Client: The target is the thiamine biosynthesis protein ThiS from a Gammaproteobacteria bacterium: MTIYYYSFIDMNIFINQEKKFVEENTNLNLLLKKLRIEDKYLAIEVNLEIIPKSKYSQYIIKENDKIEIIRAVGGG

The starting antibody Fv, numbered sequentially along each chain, is: VH: EVQLVESGGGLVQPGGSLRLSCAASGFTLSSNSIHWVRQAPGKGLEWVARIEPSIGRTRYADSVKGRFTISADTSKNTAYLQMNSLRAEDTAVYYCAKLLDPFTSSGLDVWGQGTLVTVSS VL: DIQMTQSPSSLSASVGDRVTITCRASQDIVHVVGNALAWYQQKPGKAPKLLIYWADKLQSGVPSRFSGSGSGTDFTLTISSLQPEDFATYYCQQTLKKYRTFGQGTKVEIK

Backbone model:
Amino acid sequence: MTIYYYSFIDMNIFINQEKKFVEENTNLNLLLKKLRIEDKYLAIEVNLEIIPKSKYSQYIIKENDKIEIIRAVGGG
Amino acid sequence: EVQLVESGGGLVQPGGSLRLSCAASGFTLSSNSIHWVRQAPGKGLEWVARIEPSIGRTRYADSVKGRFTISADTSKNTAYLQMNSLRAEDTAVYYCAKLLDPFTSSGLDVWGQGTLVTVSS
Amino acid sequence: DIQMTQSPSSLSASVGDRVTITCRASQDIVHVVGNALAWYQQKPGKAPKLLIYWADKLQSGVPSRFSGSGSGTDFTLTISSLQPEDFATYYCQQTLKKYRTFGQGTKVEIK
Repeated sequence: MTIYYYSFIDMNIFINQEKKFVEENTNLNLLLKKLRIEDKYLAIEVNLEIIPKSKYSQYIIKENDKIEIIRAVGGG
Repeated sequence: EVQLVESGGGLVQPGGSLRLSCAASGFTLSSNSIHWVRQAPGKGLEWVARIEPSIGRTRYADSVKGRFTISADTSKNTAYLQMNSLRAEDTAVYYCAKLLDPFTSSGLDVWGQGTLVTVSS
Repeated sequence: DIQMTQSPSSLSASVGDRVTITCRASQDIVHVVGNALAWYQQKPGKAPKLLIYWADKLQSGVPSRFSGSGSGTDFTLTISSLQPEDFATYYCQQTLKKYRTFGQGTKVEIK
């Protein structure tokens, strides 16, 4: 059992400058699943710092984190 | 079959106490959260409290905070609402309910039949 | 606390009518999963029944004449062709885990 599955407290964050709620103890991998986003062609910046994909499961989102999900499209 | 059954309602004087039970079957209580919702006669629904039984985390509406305590006994697959310092405005049918999806804030998909609490002098 | 206000308080309609009920939140209820709003139907003497969750997702077993829409603070439940069994009271609820407040209800009566 992890506290993550049973935390029912929502906190505010910003995704692409839009204020949204998410559960406490959500990591970046779970965030992408909740948003229904495939991680192909994406980069994530949190508070102006790029978070490498290998660290998504380790990064626990904090209240008022400013998250930019950046679509990396070729030539686009 | 997923079911919730409330019990423990009755007539009580102001200032008195009652303990409501919410017996769950068909799912494991510790894998979800249990909510209490009440409805005064002829009135709308009012969310009262919730518990996350696996960690004991609770939340209460301001109208009952300090007077009501929600708890759970996972070995009996049962949640409880201890109601103290009861007031006439606590008169209502009390429902327990569970989340459709315990991992997200979806909605309450299974409700018990309700148990009536009447607080009168 | 996030307050939920429904409109109208009651309405009268005939079988076959299109019915709309609105629900306004006192602040945005936008979650990363979707809009944190549920709709319930309640008939006298019965427990509420979940109709819609995440503002626009139909609960299993609910007829397709029910639909939900809206985002942010403003939400609508629509019954596209009212049936005799749809005369009931309808409640919205914001489903953010911290508060879970209900609207005051909308009674749909037969004209």

Consultant: All structures and outcomes here come from computation, not from experimental measurement.

Client: What happens in the first round, with VH T104V and S105E?

Consultant: The pair is expected to be neutral, so the starting design remains the parent. In CDR-H3, T104 grazes target E23 and S105 grazes target D10 and E23. Afterwards, only the glutamate brushes E23. The pose shifts, VL V32 gains contact with target I15, and VH R50 loses its hydrogen bond to the target F8 backbone.

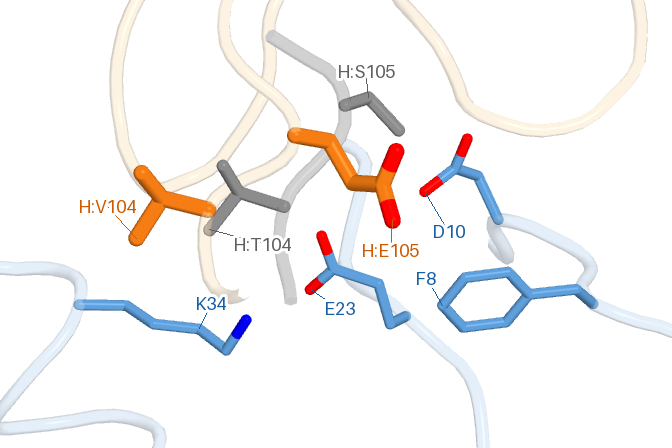
VH T104V and S105E are shown with old side chains gray, new ones orange, and target F8, D10, E23 and K34 blue. Each close-up shows one of several predicted models, with close polar atoms joined by dashes; some don't hold up in repeat predictions, and the text doesn't count them.

Client: What about VL H31Q?

Consultant: It underperforms badly in silico. This CDR-L1 histidine lies against target F21 and V22 and hydrogen-bonds to E23. With glutamine, no reliable pose emerges, suggesting that hydrogen-bonding ability alone cannot replace the ring.

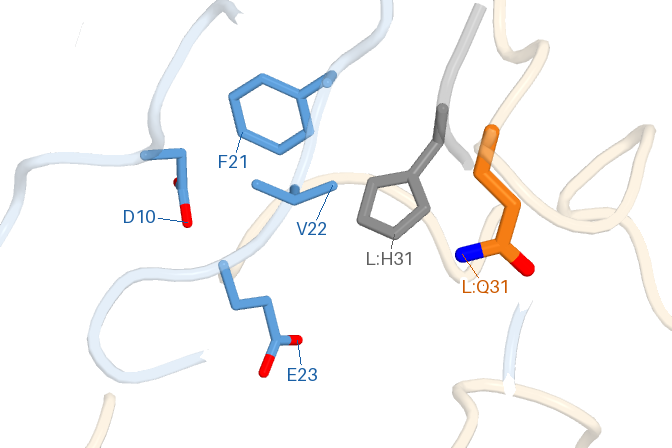
VL H31Q is shown with target D10, F21, V22 and E23.

Client: And VL L96I?

Consultant: It performs about the same and is not kept. Both side chains contact target D10 and F21 from CDR-L3, so a similarly sized hydrophobic residue appears acceptable.

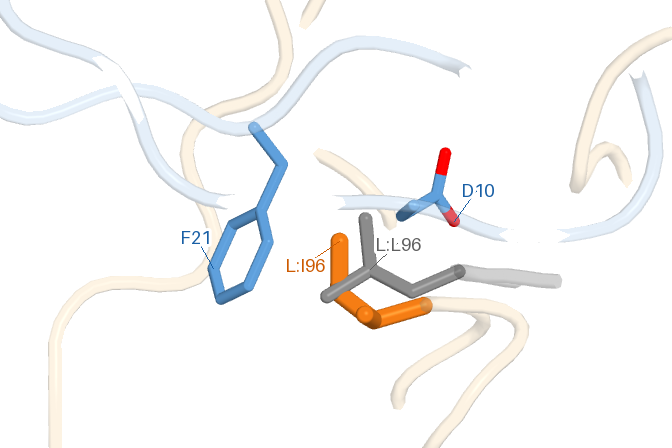
VL L96I appears beside target D10 and F21.

Client: How does VL K98W fare?

Consultant: It is expected to hurt greatly. The CDR-L3 lysine only skims target F8 and D10, yet the variant cannot be placed with confidence. The bulky indole may not fit, or the charge may matter.

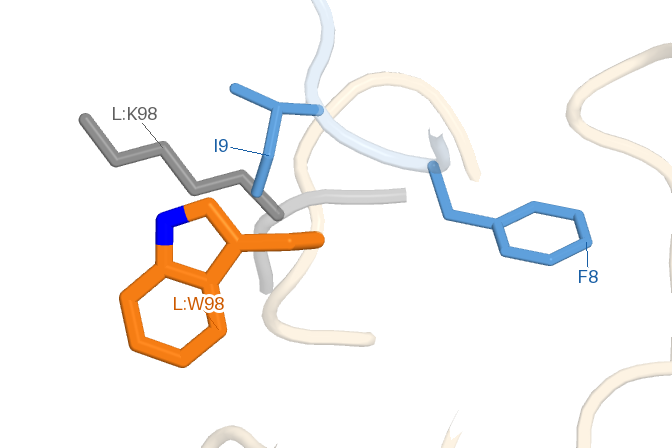
VL K98W is overlaid on the parent's pose near target F8 and I9.

Client: What of VH S54K with VL I29M?

Consultant: They make little difference, and the parent stays. Lysine keeps serine's contact with target Y6 from CDR-H2, while methionine gives up a faint CDR-L1 contact with target F21.

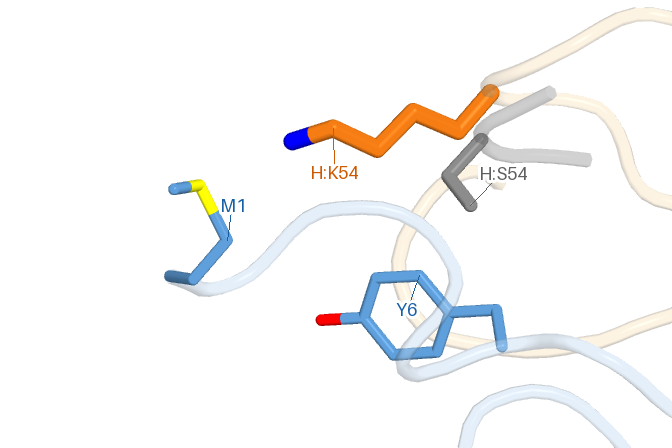
VH S54K is shown with target M1 and Y6.

Client: And VL H31F?

Consultant: It underperforms severely in silico, leaving no trustworthy pose. Phenylalanine offers a ring for target F21 and V22 but cannot hydrogen-bond to target E23. Together with the glutamine result, this suggests the site needs histidine's combination of shape and polarity.

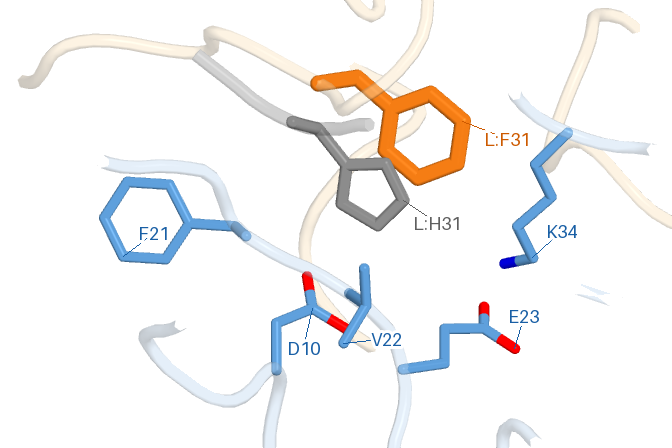
VL H31F appears with target D10, F21, V22, E23 and K34.

Client: What do VH P102M and F103W do?

Consultant: Together they are expected to hurt greatly. In the parent's CDR-H3, P102 brushes target Y5 and F103 rests against it, but the variant has no dependable placement. Lost proline rigidity or added bulk could be responsible, and this round cannot separate them.

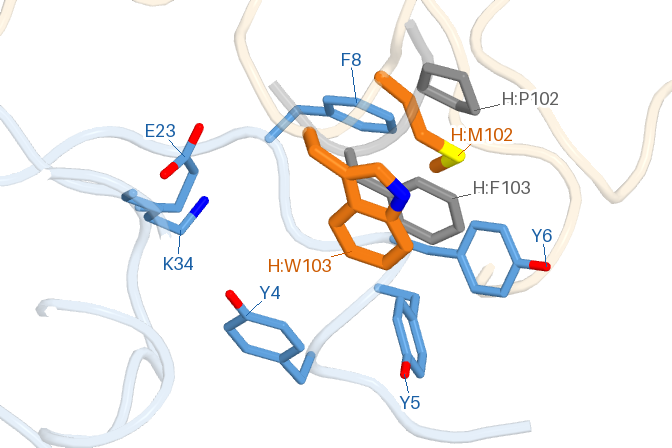
VH P102M and F103W are overlaid on the parent's pose near target Y4, Y5, Y6 and F8.

Client: How about VH S31G with VL L96D?

Consultant: This pair underperforms by a wide margin in silico, with no convincing pose. VH S31 in CDR-H1 has no stable contact, whereas VL L96 meets target D10 and F21. Aspartate would remove hydrophobic surface and put negative charge beside D10, although glycine might also loosen its own loop.

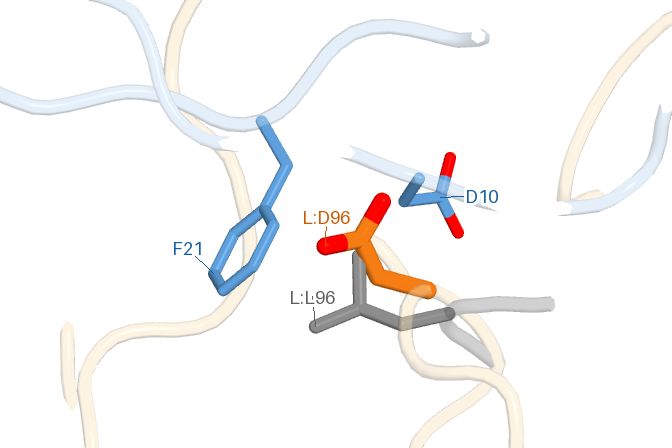
VL L96D is overlaid on the parent's pose beside target D10 and F21.

Client: And VH S33L?

Consultant: It is expected to help, and this design becomes the parent. The contacts do not explain why. The CDR-H1 serine touches target F8, while leucine has no consistent partner in this prediction. VH R50 also loses both its packing against F8 and its hydrogen bond to that residue's backbone.

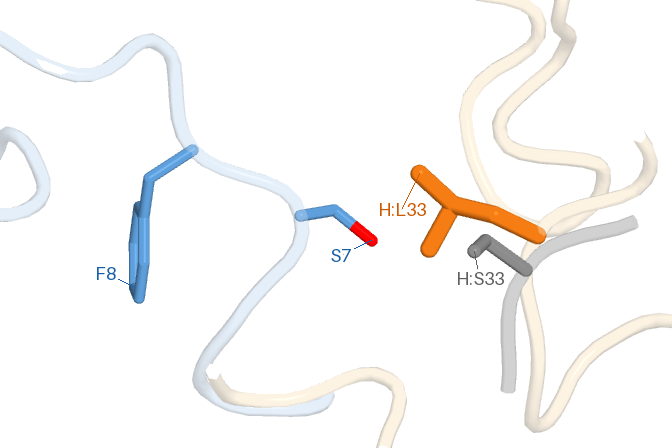
VH S33L is shown with target S7 and F8.

Client: What does VL D28V do?

Consultant: It underperforms the new parent heavily in silico. Either residue merely grazes target F21, so direct contacts offer no explanation. Aspartate may support the shape of CDR-L1 or supply a useful charge.

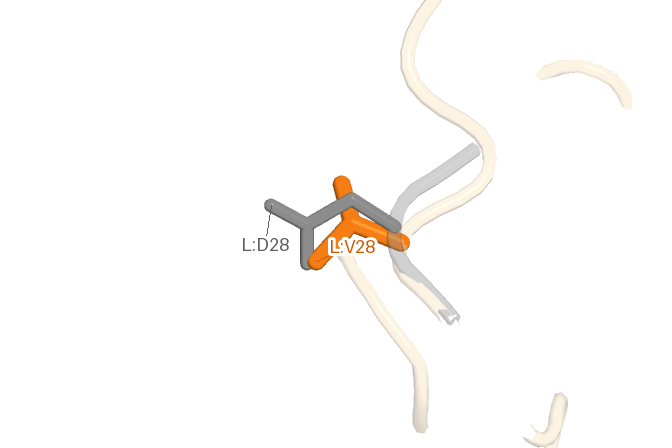
VL D28V is shown with no target residue near enough to draw.

Client: And VL D28I?

Consultant: It is expected to hurt too, though less than valine. Isoleucine keeps the faint contact with target F21 and brushes K19. Elsewhere, VH R57, VH P102 and VL K97 gain contacts with target I9, F8 and D10, respectively. Both branched hydrophobic replacements fall short, which hints that aspartate's polarity matters.

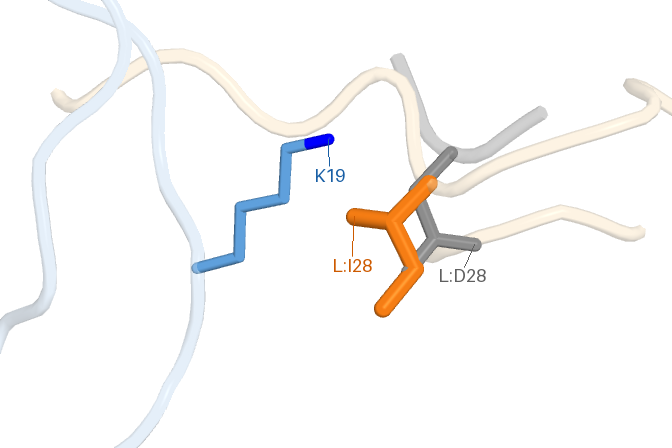
VL D28I appears near target K19.

Client: How does VL V33K fare?

Consultant: It underperforms sharply in silico. This CDR-L1 valine sits against target K34, and the lysine variant finds no reliable pose. Repulsion between neighboring positive charges is a plausible cause.

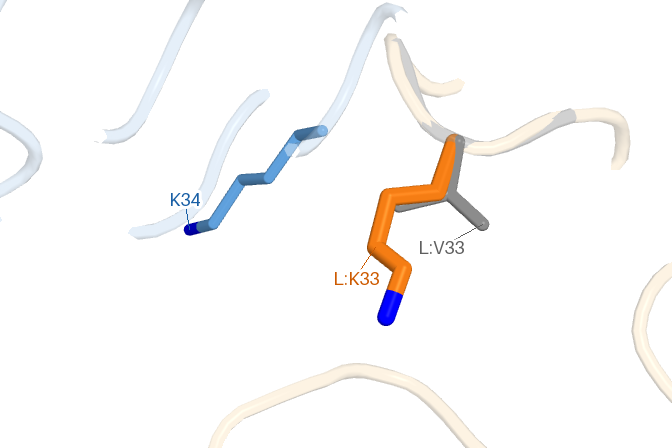
VL V33K is shown beside target K34.

Client: What about VH E52F with VL K97Q?

Consultant: They come out about level with the parent and are not carried forward. In CDR-H2, phenylalanine trades glutamate's contact with target S7 for Y5 and F8. In CDR-L3, glutamine keeps the target F8 contact and the backbone hydrogen bond to D10, which needs no particular side chain, and adds packing against D10. VH R50 regains its bond to the target F8 backbone.

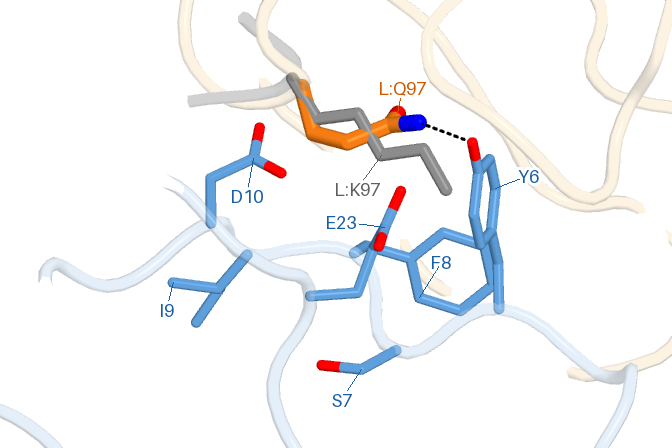
VL K97Q appears with target residues including F8, D10 and E23.

Client: And VH L33I?

Consultant: The predicted effect is neutral, so leucine stays. Where leucine lacks a steady partner, isoleucine reaches target Y6, as does VH E52, but VL V30 loses contact with target K20. These gains and losses may offset each other.

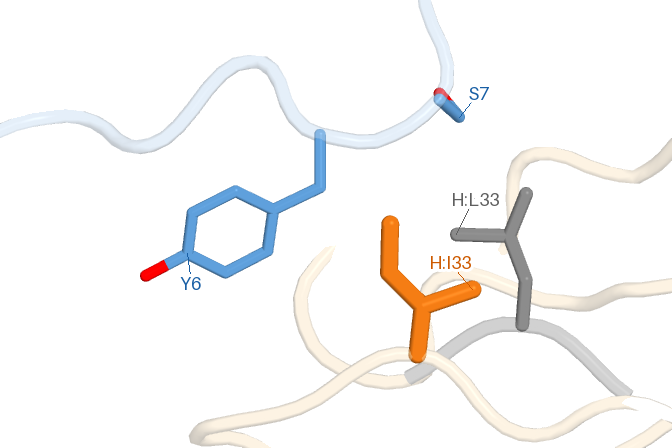
VH L33I is shown with target Y6 and S7.

Client: What do VH F103Y and G107P do?

Consultant: Together they outperform the parent in silico, and both are carried forward. F103 lies against target Y5 and Y6, while tyrosine keeps Y6 and adds a backbone hydrogen bond to target K34. Position 107 has no stable contact either way, though proline may stiffen CDR-H3. VH R50 and R57 also gain contact with target F8, and VH T104 hydrogen-bonds to target E23. Neither change can be credited alone.

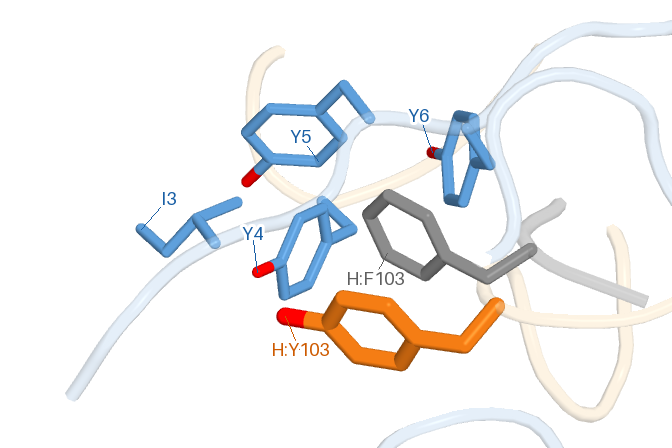
VH F103Y appears with target I3, Y4, Y5 and Y6.

Client: How about VH P102S?

Consultant: It is expected to hurt. Proline now rests against target Y6, which serine hardly reaches, and VH R57 loses contact with target F8. The proline ring probably provides both a packing surface and loop restraint.

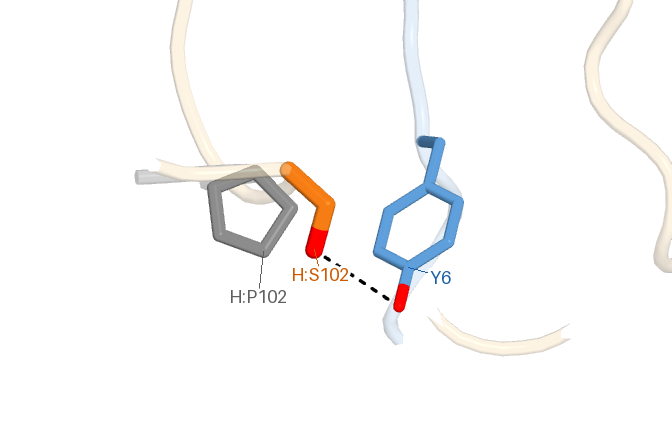
VH P102S is shown beside target Y6.

Client: And VH P102I with VL L96A?

Consultant: The combination underperforms drastically in silico, and its pose is uncertain. In the parent, VH P102 meets target Y6, and VL L96 meets target D10 and F21. Isoleucine may loosen CDR-H3 and alanine may be too short, but neither effect is isolated.

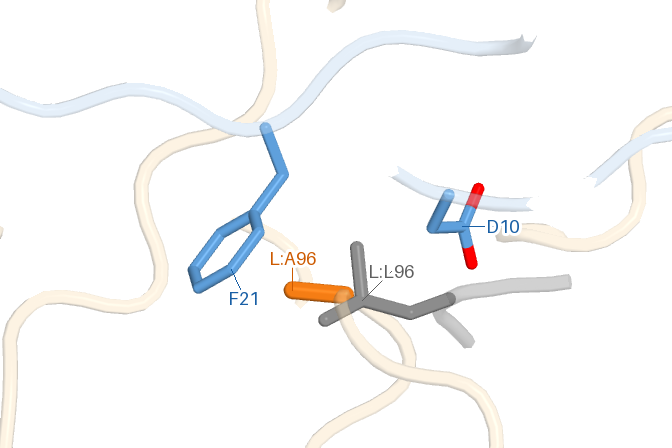
VL L96A appears with target D10 and F21.

Client: Which design is best overall?

Consultant: The one carrying VH S33L, F103Y and G107P, which far outperforms the start in silico and has a confidently predicted interface: VH: EVQLVESGGGLVQPGGSLRLSCAASGFTLSSNLIHWVRQAPGKGLEWVARIEPSIGRTRYADSVKGRFTISADTSKNTAYLQMNSLRAEDTAVYYCAKLLDPYTSSPLDVWGQGTLVTVSS VL: DIQMTQSPSSLSASVGDRVTITCRASQDIVHVVGNALAWYQQKPGKAPKLLIYWADKLQSGVPSRFSGSGSGTDFTLTISSLQPEDFATYYCQQTLKKYRTFGQGTKVEIK

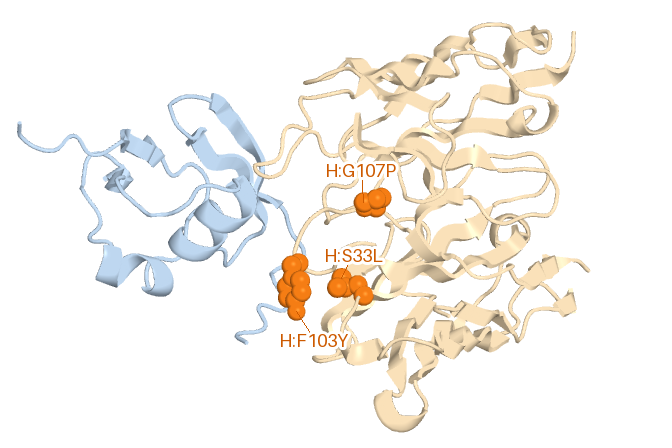
The final complex shows the target pale blue, the binder pale orange, and side chains differing from the start as orange spheres.

Client: What does this target want from a binder?

Consultant: The predictions favor two main contact regions. In the first, CDR-L1 runs along a target strand, where VL V30 and V32 form backbone hydrogen bonds with target F21. V32 also nestles against target I15 and V22 and helix residues L31, K34 and L35. Histidine is favored at VL 31, where it both packs and bonds to target E23. So are valine at VL 33, aspartate at VL 28, and leucine or isoleucine at VL 96.

In the second, VH surrounds the aromatic target loop residues Y6 and F8, using L33, R50, E52, R57, P102 and Y103. Leucine or isoleucine suits VH 33, with leucine touching both residues in the final model. Proline is favored at VH 102, as is tyrosine at 103 paired with proline at 107. Nearby, VH T104 and S105 hydrogen-bond to target E23, and the VL K97 backbone bonds to target D10.

The predictions argue against glutamine or phenylalanine at VL 31, lysine facing target K34, branched hydrophobic residues at VL 28, tryptophan at VL 98, and losing the VH 102 proline. Acidic or very small residues at VL 96 also look unfavorable, though that evidence comes only from paired changes.